# Fitting a helical minibinder to a germin-like protein

An exposed β-sheet poses an awkward chemical problem. Its greasy side chains reward burial, but polar groups lie among them, and covering those without offering a hydrogen bond costs energy. Our target, a germin-like protein from flowering plants, presents such a surface to a 75-residue minibinder.

Target sequence: MVLVARQKQMSQKAWNYKQHSGVCGYKAGGLNPPHTHPHATEIVFVFVLEGQLDVGFITTANKLISQTINKGEIFVFPKGLVHYQKNNGDNPAAVISAFNSQLPGTVSIAATLFASTPTVPDDVLDKAFQIDTKLVDEIKINLAPKKS

Starting binder: GVVFSGQVLTLDELIELVMSYDPGLREKREEYRELFEDAFRIIQMDPDDPDVEREIRRLKRRGSRLYEEVERASQ

A model of the two together, with the target as the first chain:
Amino acid sequence: MVLVARQKQMSQKAWNYKQHSGVCGYKAGGLNPPHTHPHATEIVFVFVLEGQLDVGFITTANKLISQTINKGEIFVFPKGLVHYQKNNGDNPAAVISAFNSQLPGTVSIAATLFASTPTVPDDVLDKAFQIDTKLVDEIKINLAPKKS
Amino acid sequence: GVVFSGQVLTLDELIELVMSYDPGLREKREEYRELFEDAFRIIQMDPDDPDVEREIRRLKRRGSRLYEEVERASQ
Repeated sequence: MVLVARQKQMSQKAWNYKQHSGVCGYKAGGLNPPHTHPHATEIVFVFVLEGQLDVGFITTANKLISQTINKGEIFVFPKGLVHYQKNNGDNPAAVISAFNSQLPGTVSIAATLFASTPTVPDDVLDKAFQIDTKLVDEIKINLAPKKS
Repeated sequence: GVVFSGQVLTLDELIELVMSYDPGLREKREEYRELFEDAFRIIQMDPDDPDVEREIRRLKRRGSRLYEEVERASQ
């Protein structure tokens, strides 16, 4: 027996990405940025209903495995790995996403590192990324929630 | 098992959900069932298994061929 997890409606305004009832819509240029699902083997797969989507995940050896998937095609994201989806096409894309957990959770890499509350100290990020504090602070400002 | 908040589906129910958005796929229902079963098999593999990339690329090629058959049947 196979159990399918569908996420409730989500929207990501800065990235032109929207997810609704297990169907994810991507405007042209839309991005679901690098993230993980800590509580699931997820995503079981992404099946393309319309358009095309560039997808990828990063292995524990820091290898990117990526493809462009088109209507009628499927892609798998192994458990625990950082992954992303982006519509580099000129037309909207739509996919069905399936999870192997009712509560998969999502950890956004950029928001976790640069937009947490309280903030991750600059010196940790300076050293981790080998960049100066000025650039770290700029990234934090850019990713900070803009609505109060 | 694979579970979504408030809804749990069997493989057949997942297939029907997909086919409700693209009814032409129903002509190839058993082939799509096999494709989805292979997707679930690949999930069971160790993510660091060197064969994972090959299996994922094979899955894409099978999906591509299957969809081409669906398109031809609709001509």

All structures and binding effects here are computed from modelled interfaces, and none is measured. Each step tests one or two swaps in the binder against the incumbent, the best design so far.

## The N-terminal tail and the flanking helices

Step 1. Do V3F and F4V together impair binding to the target?

Prediction: No, binding is left intact. The original tail residues only graze the target around A5, and neither replacement finds a lasting contact, so there seems little to lose. The starting design remains the incumbent.

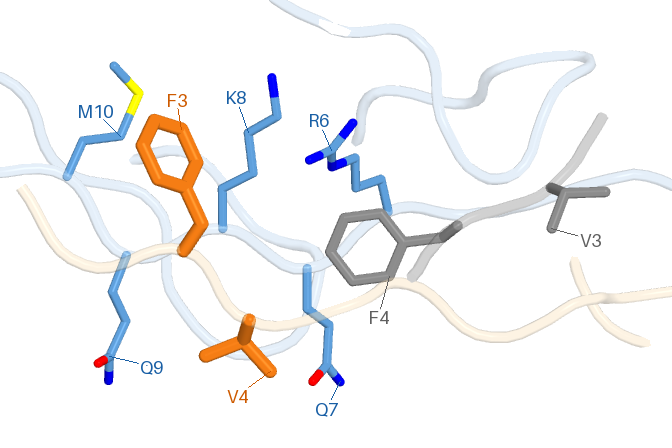
V3F and F4V near target R6 to M10, with the old binder overlaid on the new pose, old side chains gray, new ones orange and target residues blue. Here and below, any dashes link polar atoms that lie close in one sampled model; the text goes by what most predictions agree on, which may be fewer bonds.

Step 2. Would you expect Y21T to destabilise the complex?

Prediction: No, stability likely stays the same. In helix 1, tyrosine rests against target V23, L49 and I96. The smaller threonine meets target F47 instead, while the pose shifts and binder L25 loses F47. Rearrangement may compensate for the missing ring. Tyrosine stays.

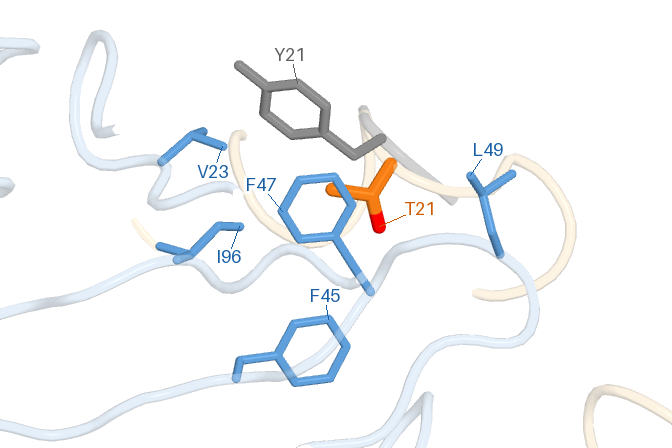
Y21T beside target V23, F47, L49 and I96.

Step 3. Is a colleague right that G1H with Y67F binds more poorly than the incumbent?

Prediction: No, binding is comparable. Histidine at the tail's tip merely brushes target N100, and binder L14 picks up target A98. In helix 3, phenylalanine covers target K71 and G72 as tyrosine does, suggesting the hydroxyl is dispensable. Neither swap is kept.

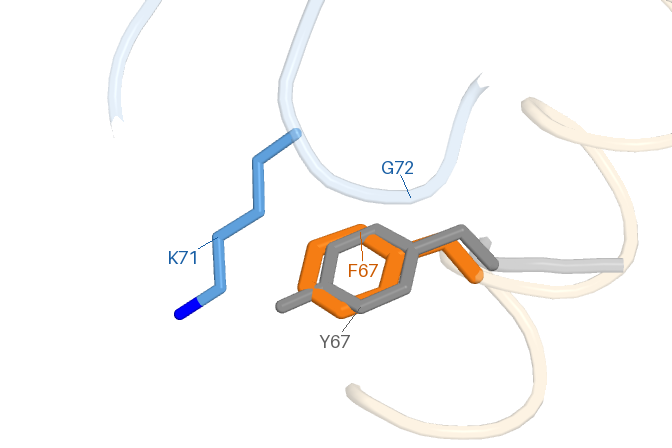
Y67F beside target K71 and G72.

Step 4. Does the V2F, K60S variant gain or lose affinity?

Prediction: Neither; affinity is conserved. The tail loses its hold on target L3 and V4, including a backbone hydrogen bond. In helix 3, serine trades lysine's packing and salt bridge to target E73 for a hydrogen bond to target Q67. New contacts from binder I43, I56 and R57 may offset the losses. The incumbent stands.

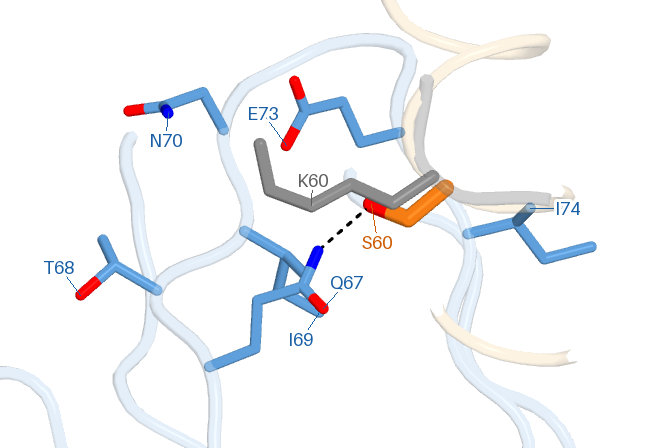
K60S near target Q67, I69 and E73.

## Helices 2 and 3 against the sheet

Step 5. In what direction, if any, would I43S move binding?

Prediction: Upward. Isoleucine in helix 2 presses against target T41 and V76, whereas serine only skims target T41 and I43. The pose shifts, binder I56 reaches target P78, and binder K60 hydrogen-bonds to the backbone of target T68. A smaller side chain plausibly lets helix 3 settle more favorably. I43S joins the incumbent.

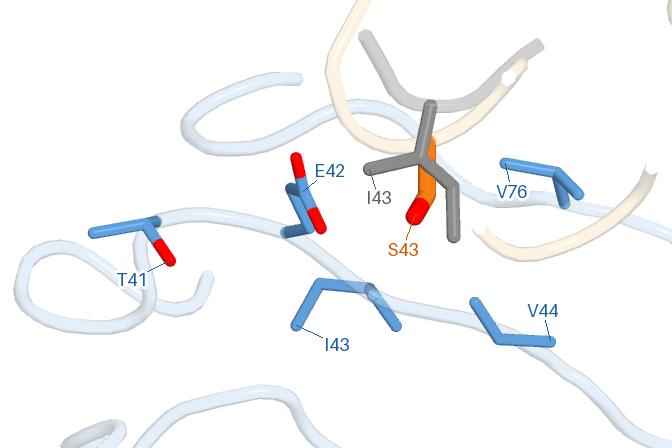
I43S beside target T41, I43 and V76.

Step 6. Do V3F and K60H together impair binding?

Prediction: No, they improve it. Phenylalanine gives up the contacts that valine now makes with target F99, S101 and Q102. Histidine keeps lysine's packing on target Q67, I69 and E73, loses the T68 bond, and replaces the E73 salt bridge with a hydrogen bond. Binder R57 gains hydrogen bonds to target Q67 and the S66 backbone.

That polar network may explain the gain, but neither swap is tested alone, so neither can claim it. Both are carried forward.

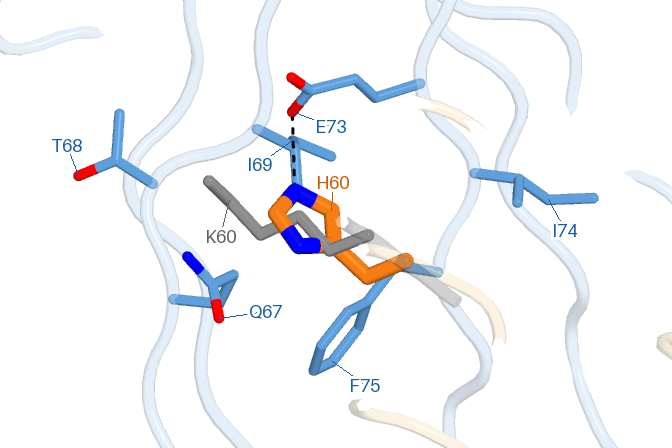
K60H among target Q67, T68, I69 and E73.

Step 7. Would you expect P50E with I56V to destabilise the complex?

Prediction: No, stability is likely unchanged. Loop position 50 has no persistent partner either way. In helix 3, the shorter valine loses target P78 but keeps F57, F75 and V76, which may be enough hydrophobic burial. Binder F4 also meets target G22. The pair is set aside.

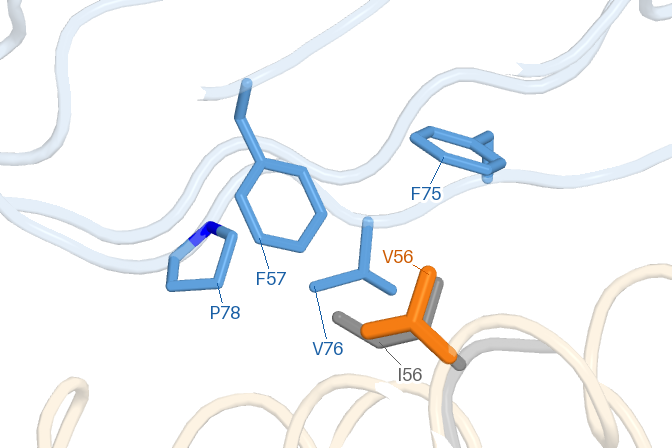
I56V against target F57, F75, V76 and P78.

## The tail and the length of helix 3

Step 8. Is it true that F4V alone binds more poorly than the incumbent?

Prediction: No, the two are comparable. Phenylalanine lies against target A5, and valine against target V4. The pose shifts, bringing binder L17 onto target I96. One small greasy contact seems to substitute for another, and F4 stays.

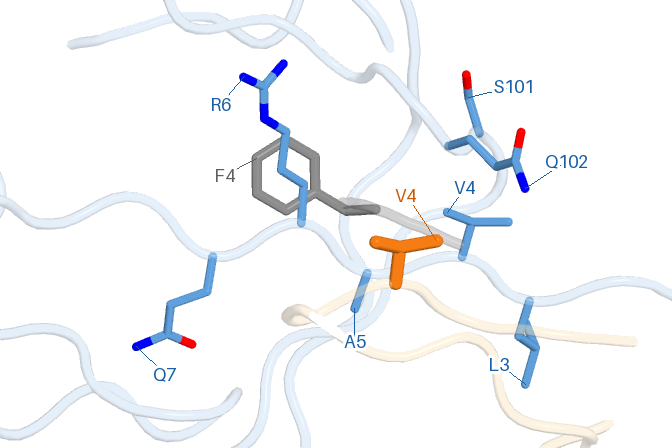
F4V near target L3, V4 and A5.

Step 9. Does S5G gain or lose affinity?

Prediction: Neither; affinity holds. This tail serine hardly reaches target Q7, and glycine has no regular contact, so the hydroxyl apparently contributes little. The incumbent is unchanged.

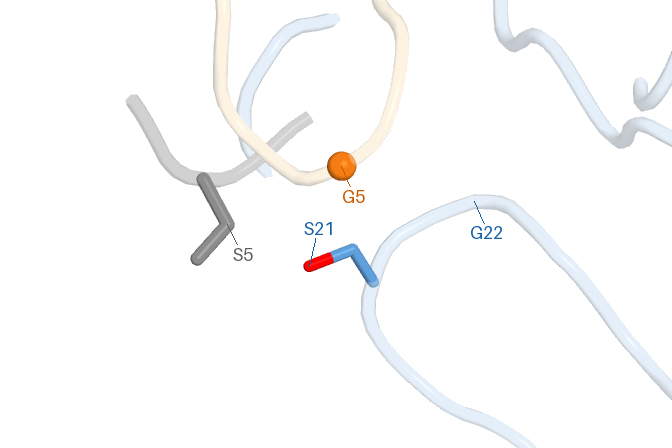
S5G near target S21 and G22, with the old binder overlaid on the new pose.

Step 10. Which way, if any, would F4V with V52L move binding?

Prediction: It stays put. Position 4 loses target A5 and finds no replacement. In helix 3, the longer leucine turns a glancing touch on target P78 into proper packing. The changes may cancel, or both may be minor. Neither is adopted.

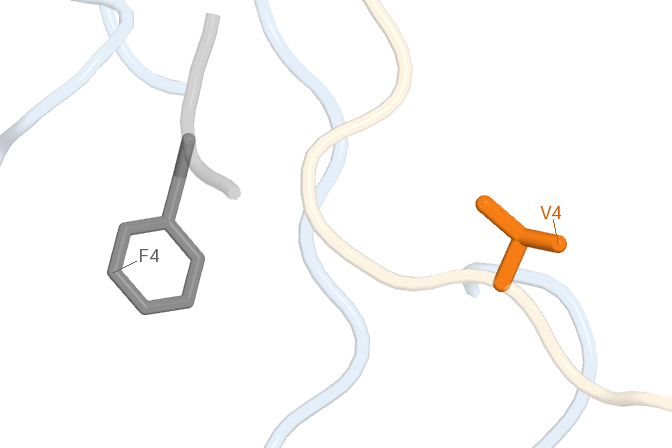
F4V, with the old binder overlaid on the new pose and no target residue close enough to draw.

Step 11. Do Q7E and G63S impair binding?

Prediction: No, binding is preserved. Tail position 7 only brushes target V4, charged or not. In helix 3, glycine scarcely meets target G72, while serine fits against E73 and I74 and hydrogen-bonds to the I74 backbone. The contacts do not explain why this brings no gain. Both swaps are dropped.

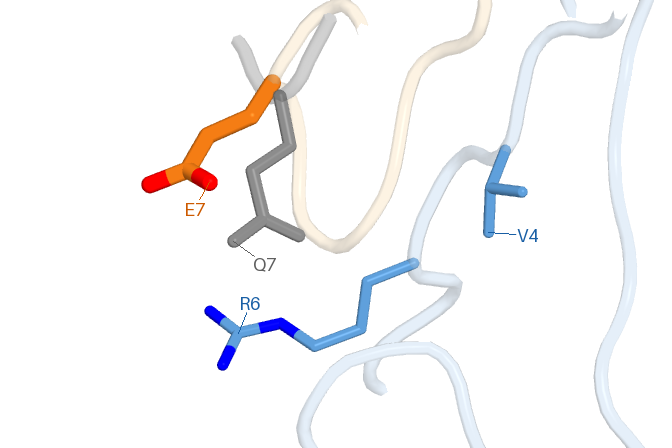
Q7E near target V4 and R6.

## The helical faces and the loops

Step 12. Would you expect F40Y to destabilise the complex?

Prediction: No, it is likely just as stable. In helix 2, phenylalanine now leans on target M1 and V2. Tyrosine touches these and their neighbors only lightly, perhaps because this patch accommodates either ring loosely. F40 remains.

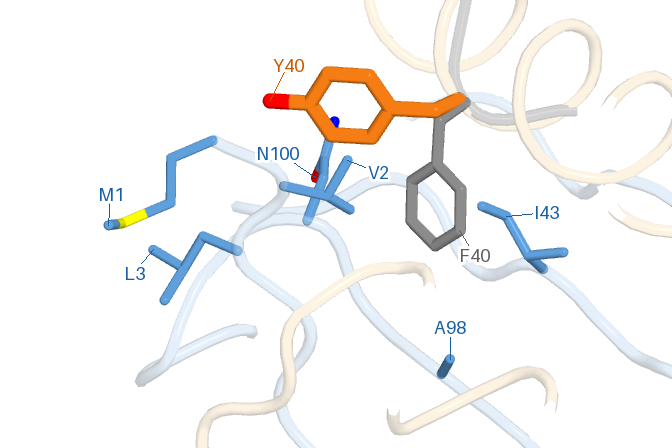
F40Y near target M1, V2, I43 and N100.

Step 13. Does R57K bind more poorly, as a colleague suspects?

Prediction: No, binding is similar. Arginine in helix 3 hydrogen-bonds to target Q67 and the S66 backbone, while lysine just grazes target I65. Water may compete for those bonds, which also weakens them as an explanation for step 6. Arginine stays.

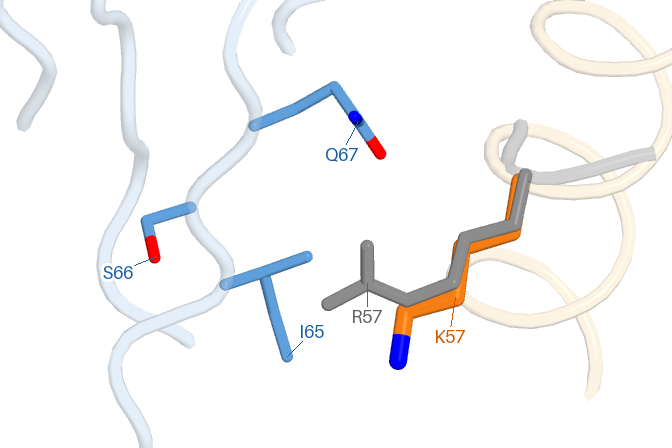
R57K beside target I65, S66 and Q67.

Step 14. Does A39S gain or lose affinity?

Prediction: Neither; affinity is maintained. Both small side chains sit against target I43 from helix 2, and binder F3 picks up target Q9. There appears to be room for a hydroxyl, but alanine is retained.

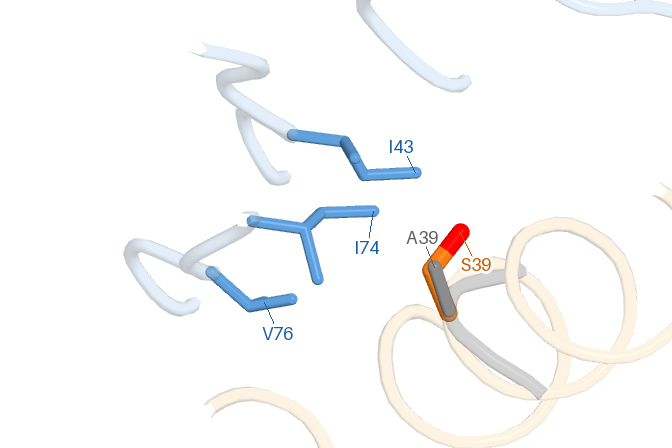
A39S beside target I43, I74 and V76.

Step 15. In what direction would V2N move binding?

Prediction: In neither direction. Binder V2 has no stable contact in this incumbent, and asparagine only flicks past target K8. Polarity seems to matter little on this stretch of tail, and the swap is not kept.

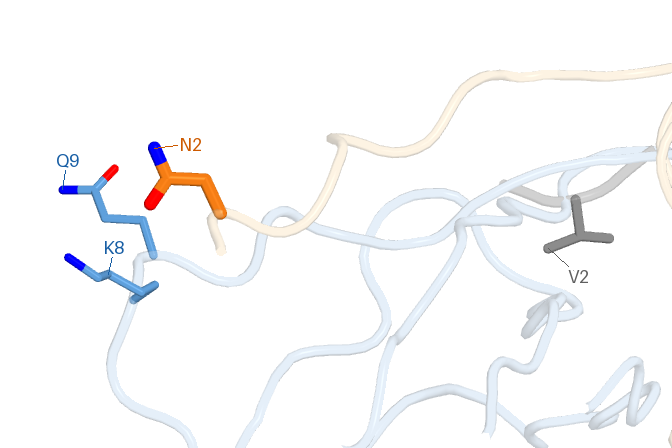
V2N near target K8 and Q9, with the old binder overlaid on the new pose.

Step 16. Does P47V impair binding?

Prediction: No, binding is unaffected. Proline, in the loop after helix 2, nestles against target P78, K79 and L81. Valine keeps the first two, so a compact nonpolar residue may suffice. Proline stays.

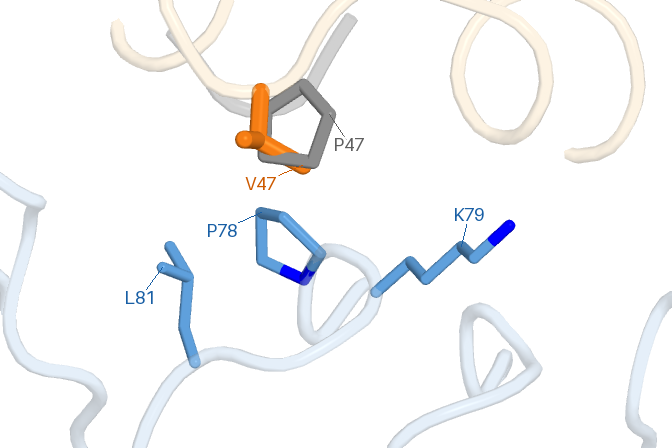
P47V beside target P78, K79 and L81.

## What this target wants

The overall best design comes from step 6 and carries V3F, I43S and K60H. It is predicted to bind far better than the start, with a confidently modelled interface.

Final binder: GVFFSGQVLTLDELIELVMSYDPGLREKREEYRELFEDAFRISQMDPDDPDVEREIRRLHRRGSRLYEEVERASQ

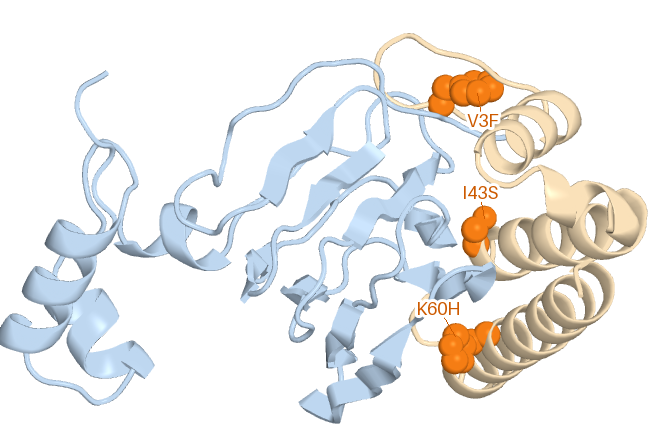
The final complex, with the target pale blue, the binder pale orange and the changed side chains as orange spheres.

The predictions favor a hydrophobic center. Binder V18, L25, Y32, L35, F36 and L59 cover target F45, F47 and I74, though no step tests them directly. Binder position 56 suits a branched aliphatic residue against target F57, F75 and V76, and position 47 a compact nonpolar one against P78.

Around that center, the models pair polar groups: binder D48 with target T60, E53 with K63, and both H60 and S64 with E73. Histidine at 60 belongs to an improved pair of swaps, and a salt bridge there appears optional. The clearest preference is for small, polar serine at binder position 43, which in the final model makes backbone hydrogen bonds with target T41 and N100.

No step is predicted to weaken binding, so the cautions are modest. Avoid isoleucine's bulk at position 43, expect little from swaps confined to the tail, and do not assume that an extra hydrogen bond will raise predicted affinity.